The target was KhpA, a bacterial RNA-binding protein, and the binder was a nanobody (VHH).

Target sequence: MTDLADTGAEDTSGPDLVTATSVLAYLVKQLVEHPDAVDVELDDRGRRPVLNVKVAPGDMGRVIGKRGRVAQSIRTVVRAAAARDGGDVEVEFLD

Starting nanobody: QLQLQESGPGLVKPSETLSLTCTVSGGSVSGIIYVWGWIRQPPGKGLEWIGHIAYRGSTNYNPSLENRVTISVDTSKNQFSLKLSSVTAADTAVYYCARGEYNPGLDLLEYLDYRGQGTLVTVSS

Predicted starting complex, target first:
């Protein structure tokens, strides 16, 4: 009864993203000048959850890398982490 | 640069509710990688973890306080708050708001390591 209508504290409204989010945050923090400003926001309104990465001004180039190669590597690793927990996720890099 | 600033009354009467707000600047309370919490230090004593709140409102409170504690987030003001009801003189302390990142290898107090400057709240008649 209570497990159908309760608050978001135990609400499993999406796949478990703890591992994917932890991996994403770790990787981004290693690449930027200002790790304290790194954040991730979740948009799960669509069919796939989207992890929106935010960094300090001037840091996004470090995360994207030349021709987007660093960003693509991050997406690959993060998707693999999500798959371990039975999830699926998109990663987007916000200005 | 990320800043946390505590605000609220410095004097509270016994049996009333202690109410503090933490204003976050240079960052957002709505992200999913951080938890936002409260710690206190009574005079001459060590730090005591009060509780924290994660995204989607998931809370975790010190069992010794949980019947009296509410932590909440106001994303429109980029703030989070503490309400501690039915206070006594034992609740006199310096109160800190804090940001942490969950780490299963650390105690709850240890991962709430980015802290504001603190505000003294005295419970007195």
């Amino acid at each position: 009864m209570t497990d159908l209508a309760d608050t978001g504290a135990e609400d499993t409204s999406g796949p478990d993203l703890v591992t994917a989010t932890s991996v994403l945050a770790y990787l981004v923090k290693q690449l930027v000048e200002h790790p304290d400003a790194v954040d991730v926001e979740l948009d799960d309104r669509g069919r796939r959850p989207v992890l929106n990465v935010k960094v300090a001004p001037g840091d996004m180039g470090r995360v994207i890398g030349k021709r987007g190669r660093v960003a693509q590597s991050i997406r690959t690793v993060v998707r693999a982490a999500a798959a371990r927990d039975g999830g699926d996720v998109e990663v987007e890099f916000l200005d | 640069q990320l800043q946390l600033q505590e605000s609220g009354p410095g004097l509270v009467k016994p049996s009333e509710t202690l109410s503090l707000t933490c204003t976050v600047s240079g960052g957002s309370v709505s992200g999913i990688i951080y938890v936002w919490g409260w710690i206190r230090q009574p005079p001459g004593k060590g730090l005591e973890w009060i509780g924290h709140i994660a995204y989607r409102g998931s809370t975790n409170y010190n069992p010794s306080l949980e019947n009296r504690v509410t932590i909440s987030v106001d994303t429109s003001k980029n703030q989070f708050s503490l309400k501690l009801s039915s206070v006594t003189a034992a609740d006199t302390a310096v109160y800190y708001c804090a940001r942490g990142e969950y780490n299963p290898g650390l105690d709850l107090l240890e991962y709430l390591d980015y802290r504001g400057q603190g505000t003294l709240v005295t419970v007195s008649s």

The site combined helical target residues, including T21, A25, K29 and D36, with loop residue V38 and a strand carrying D39, V40 and L42. The nanobody met it mainly through CDR1, with polar contacts from CDR2 and CDR3. Numbering is sequential along each chain and follows no antibody scheme. All structures and binding effects were computed, and none was tested experimentally.

The first candidate carried I32K and I33A in CDR1. Binder I32 had rested against target T21, V40 and L42, sharing a backbone hydrogen bond with V40, while I33 had covered target A25, V38, D39 and V40. Computationally, this binder bound less favorably than the starting design, which remained the current lead. No reliable pose emerged. Lost hydrophobic packing was a likely cause, though the two mutations could not be separated.

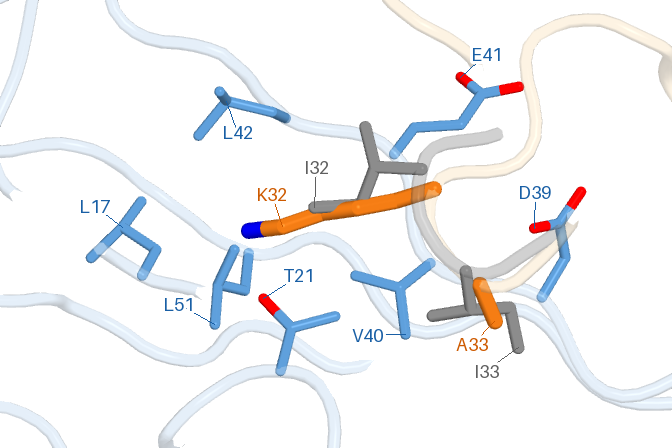
I32K and I33A laid onto the earlier pose near target T21, V40 and L42, with old side chains gray, new ones orange and target residues blue. Dashes in these pictures mark polar contacts in a single prediction; the text counts only contacts that most of the models share.

Next, I33N was paired with E101D in CDR3. Binder I33 had lain against target A25 and V38 through V40, and E101 had formed a salt bridge with target K29. The pair was entered as a predicted regression from the current lead. Its placement was uncertain. A polar amide may have suited the hydrophobic contact poorly, or the shorter acid may have fallen short of the lysine.

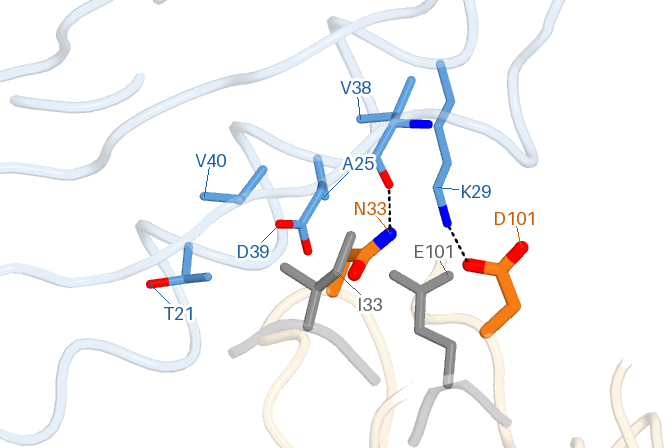
I33N and E101D near target A25, K29, V38 and V40.

S58K changed a CDR2 serine that had no lasting contact with the target. The variant was a keeper, predicted to bind far better, and became the current lead. The pose shifted, and K58 just grazed target D11. Added positive charge might have suited this acidic stretch of the target, but so faint a contact did not explain the size of the gain.

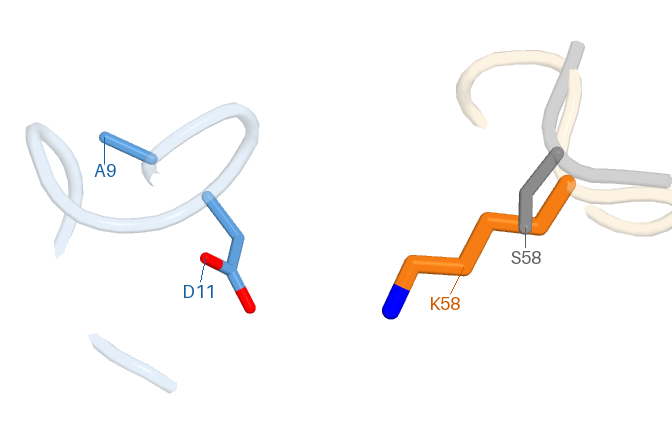
S58K with target A9 and D11.

G31Y and I33V were made together in CDR1. Binder G31 had skimmed target D39, V40 and E41, and I33 had sat against target A25 and V38 through V40. In the model, this form performed far worse than the current lead. It had no dependable pose. Tyrosine could have crowded the strand, and the shorter valine could have loosened the packing.

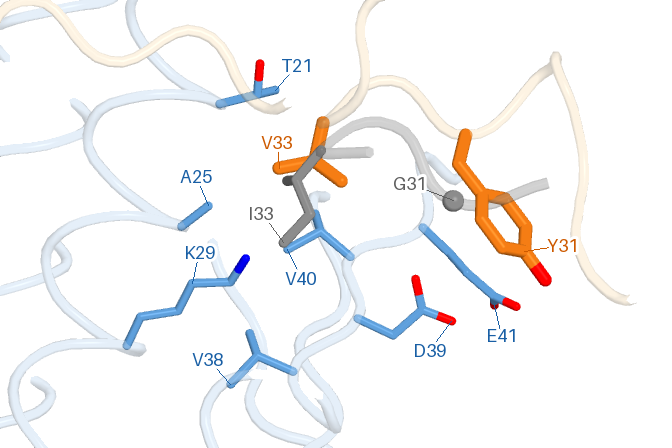
G31Y and I33V near target A25, D39, V40 and E41.

E101Y replaced the binder glutamate that paired with target K29. The computed outcome was no real change in binding, so the current lead stood. Y101 lay against target A25 and K29, while binder Y114 gained contact with target D36 and binder D113 came close to that same acid. The new packing plausibly offset the lost salt bridge and the charge repulsion.

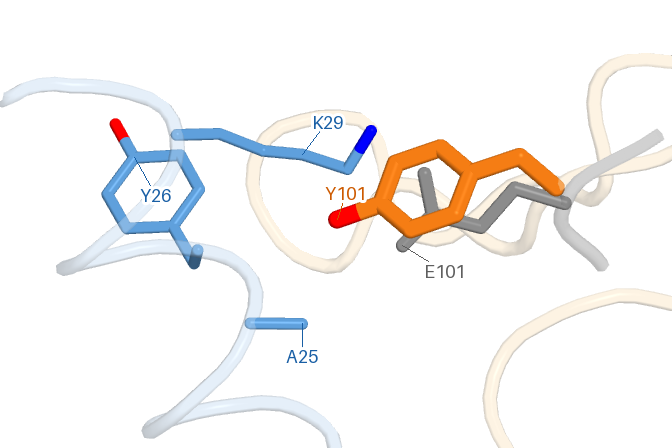
E101Y with target A25, Y26 and K29.

I33E put an acid in place of the isoleucine touching target A25, V38, D39 and V40. The model expected binding to fall sharply from that of the current lead. No trustworthy pose was found. A carboxylate was probably costly to bury against nonpolar side chains, especially beside target D39.

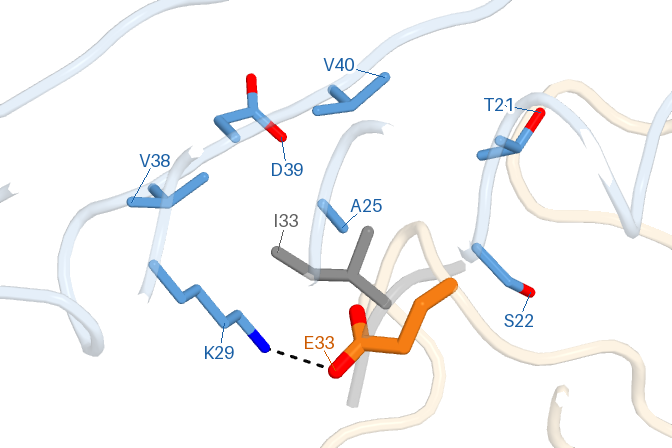
I33E near target A25, V38, D39 and V40.

Another candidate combined A54N in CDR2 with E101Y. Binder A54 had made no consistent target contact, and E101 had held its salt bridge to target K29. Computationally, the double mutant bound more favorably and became the current lead, now carrying A54N, S58K and E101Y. Y101 again met target A25 and K29, and binder Y114 and D113 again settled by target D36. The pose shifted, and binder R56 lost its salt bridge to target D44. Since E101Y alone had been neutral, A54N appeared to matter, by itself or with the tyrosine. N54 had no regular target contact, so its effect was presumably indirect.

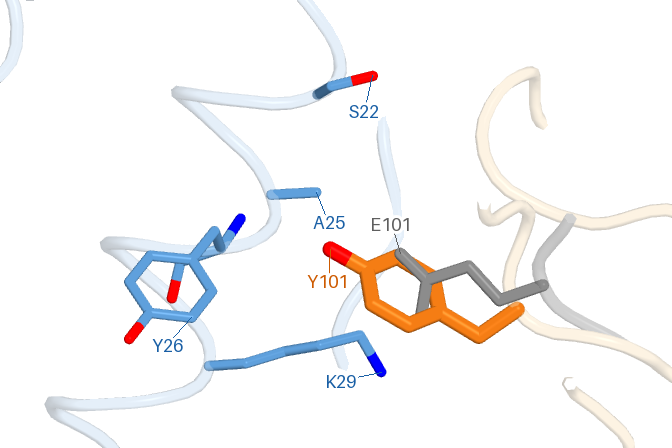
E101Y with target S22, A25, Y26 and K29.

I33H exchanged the isoleucine lying on target A25 and V38 through V40 for histidine. The entry was a large predicted regression from the current lead. The binder could not be placed with confidence. As with glutamate, a more polar side chain of different shape seemed a poor match for this patch.

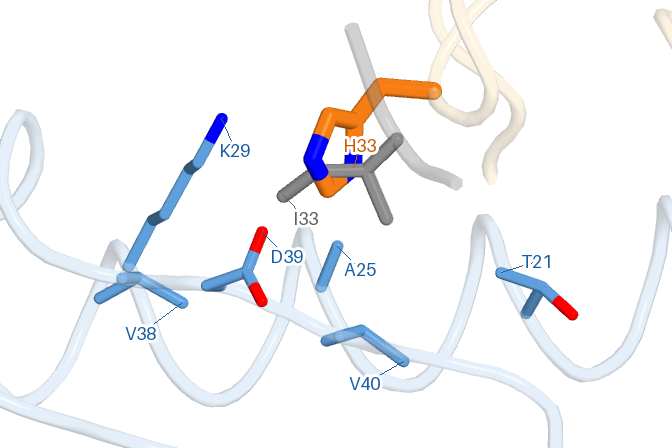
I33H near target A25, V38, D39 and V40.

I33Y came with Y101A. Both original binder residues had touched target A25, with I33 extending to V38 through V40 and Y101 to K29. The variant was dropped, being predicted to bind far worse than the current lead. Its pose was unresolved. Excess bulk at position 33, lost packing at 101, or both could have been responsible.

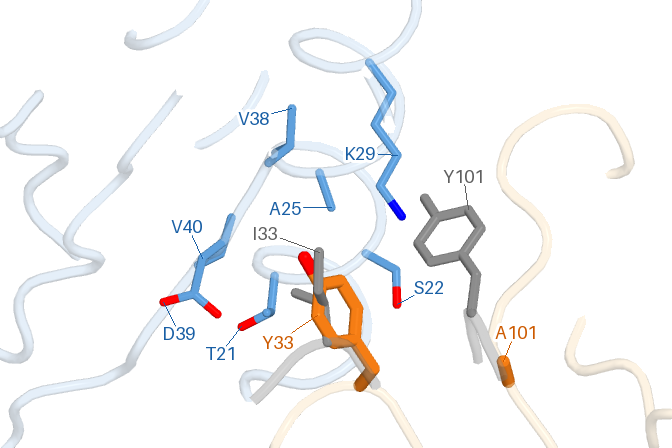
I33Y and Y101A near target A25, K29, V38 and V40.

G31I was combined with Y102V in CDR3. Binder G31 had brushed target D39 and V40, and Y102 had leaned on target M1. Against the target, this form was modeled as performing far worse than the current lead. No convincing arrangement emerged. A branched side chain may not have fitted at position 31, although shrinking Y102 could also have contributed.

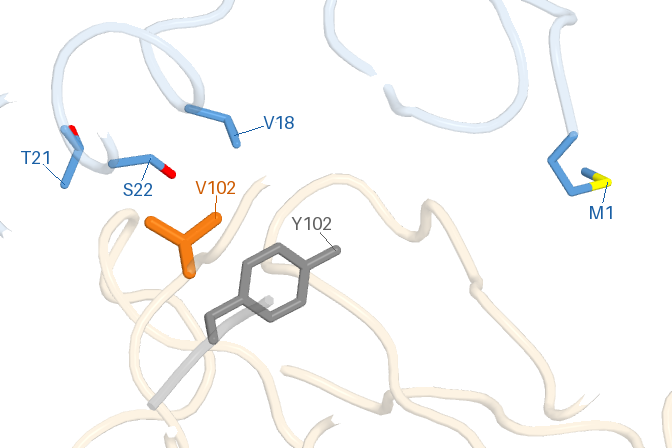
Y102V with target M1, V18, T21 and S22.

Y34R altered a CDR1 tyrosine that hydrogen-bonded to target K29 and the V38 backbone while resting against V38 and D39. The predicted outcome was a large loss of binding relative to the current lead. There was no reliable pose to inspect. Arginine likely could not reproduce the ring's fit and hydrogen bonds, and it would have brought positive charge near target K29.

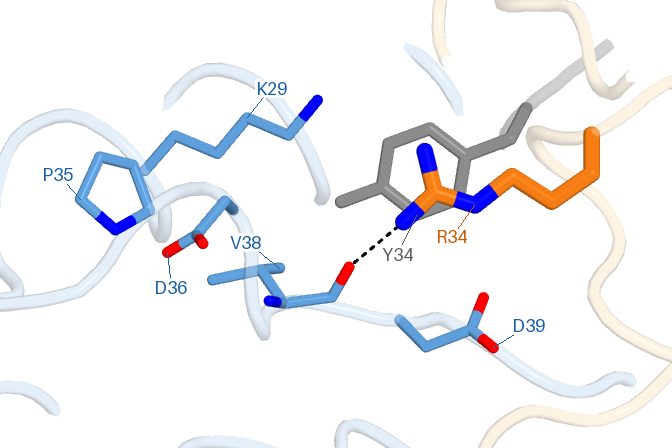
Y34R near target K29, V38 and D39.

N60K changed a CDR2 asparagine with no persistent target contact. The model expected binding to hold, and the current lead was retained. K60 also found no steady partner, which probably explained why the extra charge made little difference.

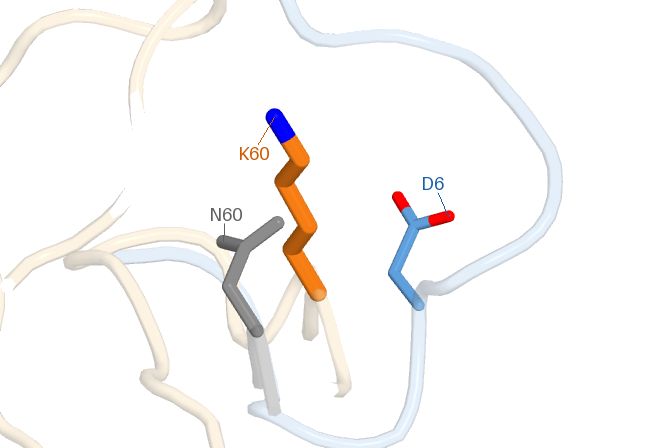
N60K with target D6.

Y34N was paired with G105L in CDR3. Binder Y34 had engaged target K29, V38 and D39, whereas G105 had no stable contact. Computationally, this binder bound far less favorably than the current lead. Its position on the target was uncertain. Asparagine was probably too short to replace the tyrosine, though leucine might also have disturbed CDR3.

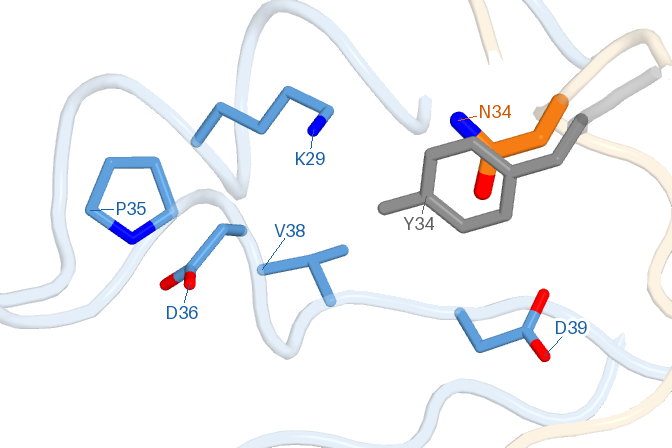
Y34N near target K29, V38 and D39.

Y34R was then joined by G105D, replacing the tyrosine bonded to target K29 and V38 and the glycine without a regular partner. This was entered as a steep predicted regression from the current lead. No dependable pose resulted. Y34R alone had been enough for such a loss, so the effect of G105D remained unknown.

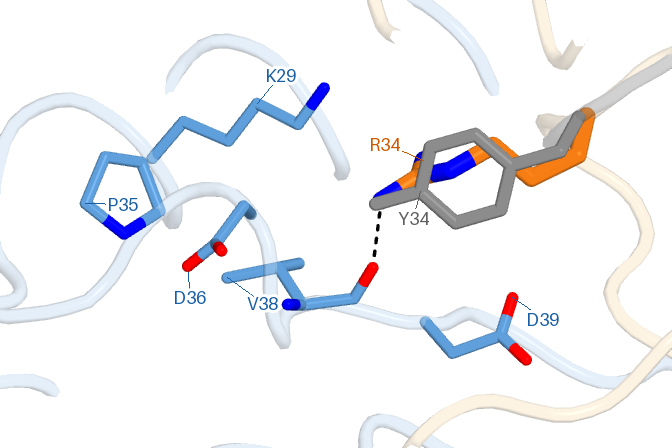
Y34R with target K29, D36, V38 and D39.

I33G and Y34R changed neighboring binder residues that together had spanned target A25, K29 and V38 through V40. The variant was dropped, with computed binding far below that of the current lead. It could not be placed reliably. Removing the isoleucine side chain may have added a packing defect to the loss of the tyrosine.

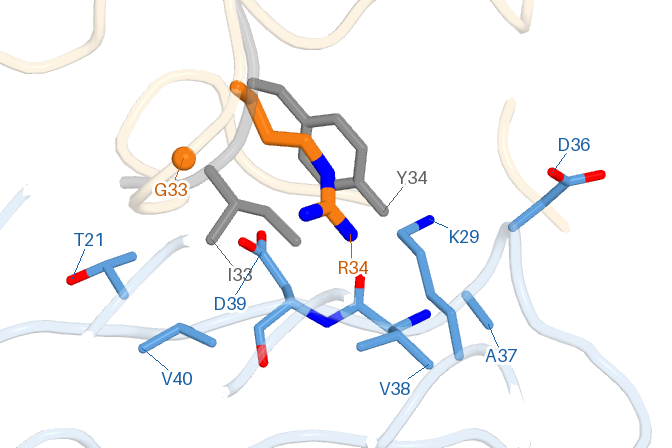
I33G and Y34R laid onto the earlier pose near target K29, V38, D39 and V40.

I32K was made on its own, where isoleucine had contacted target T21, V40 and L42 and paired with the V40 backbone. This form was predicted to perform far worse than the current lead. No clear pose emerged. Lysine could in principle have kept the backbone bond, so the likelier problem was a charge against a largely nonpolar surface.

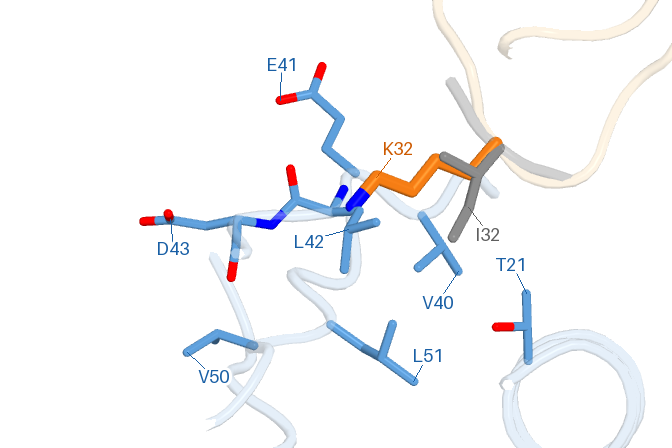
I32K laid onto the earlier pose near target T21, V40, L42 and L51.

G31K replaced the binder glycine that lightly touched target D39 and V40. The modeled outcome was a large loss of binding compared with the current lead. The pose was again uncertain. Nearby acids evidently did not compensate, and, together with the tyrosine and isoleucine candidates, this suggested a need for glycine's small size or backbone freedom.

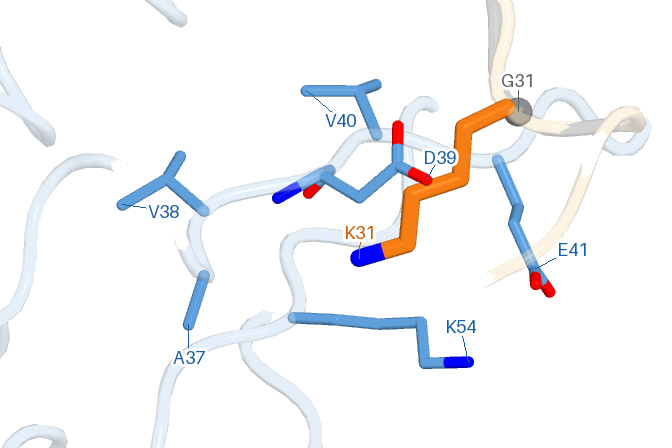
G31K laid onto the earlier pose near target D39, V40 and E41.

The best design overall carried A54N, S58K and E101Y. It was predicted to bind far better than the start, with moderate confidence in its modeled interface.

Final nanobody: QLQLQESGPGLVKPSETLSLTCTVSGGSVSGIIYVWGWIRQPPGKGLEWIGHINYRGKTNYNPSLENRVTISVDTSKNQFSLKLSSVTAADTAVYYCARGYYNPGLDLLEYLDYRGQGTLVTVSS

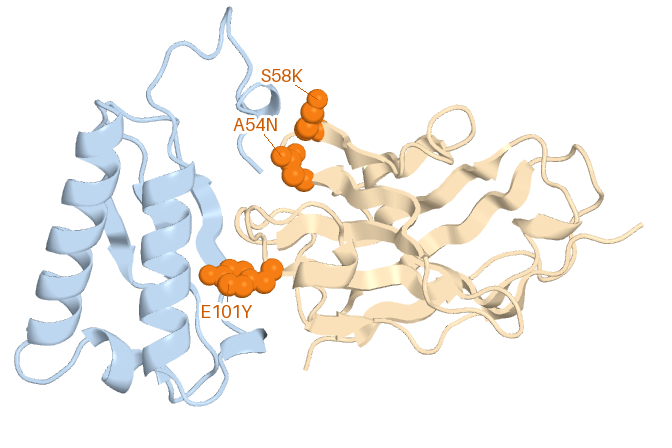
The whole final complex, with the target pale blue, the binder pale orange and side chains that differ from the start as orange spheres.

For this target, the predictions favored a binder anchored by CDR1. Aliphatic I32 and I33 covered the target surface around T21, A25, V38, V40 and L42, with I32 also bonded to the strand's backbone. Binder Y34 supplied an aromatic ring and hydrogen bonds to target K29 and V38, and glycine was preferred at binder position 31. In CDR3, either glutamate or tyrosine at 101 could engage target K29. Binder Y102 touched target M1, and R99 and Y114 hydrogen-bonded to target D36, despite like charges lying close together nearby. In CDR2, the predictions favored lysine at 58 and, alongside Y101, asparagine at 54, for reasons the contacts left unclear. They argued against charge at 32, charged or polar replacements at 33, large side chains at 31 and giving up the tyrosine at 34.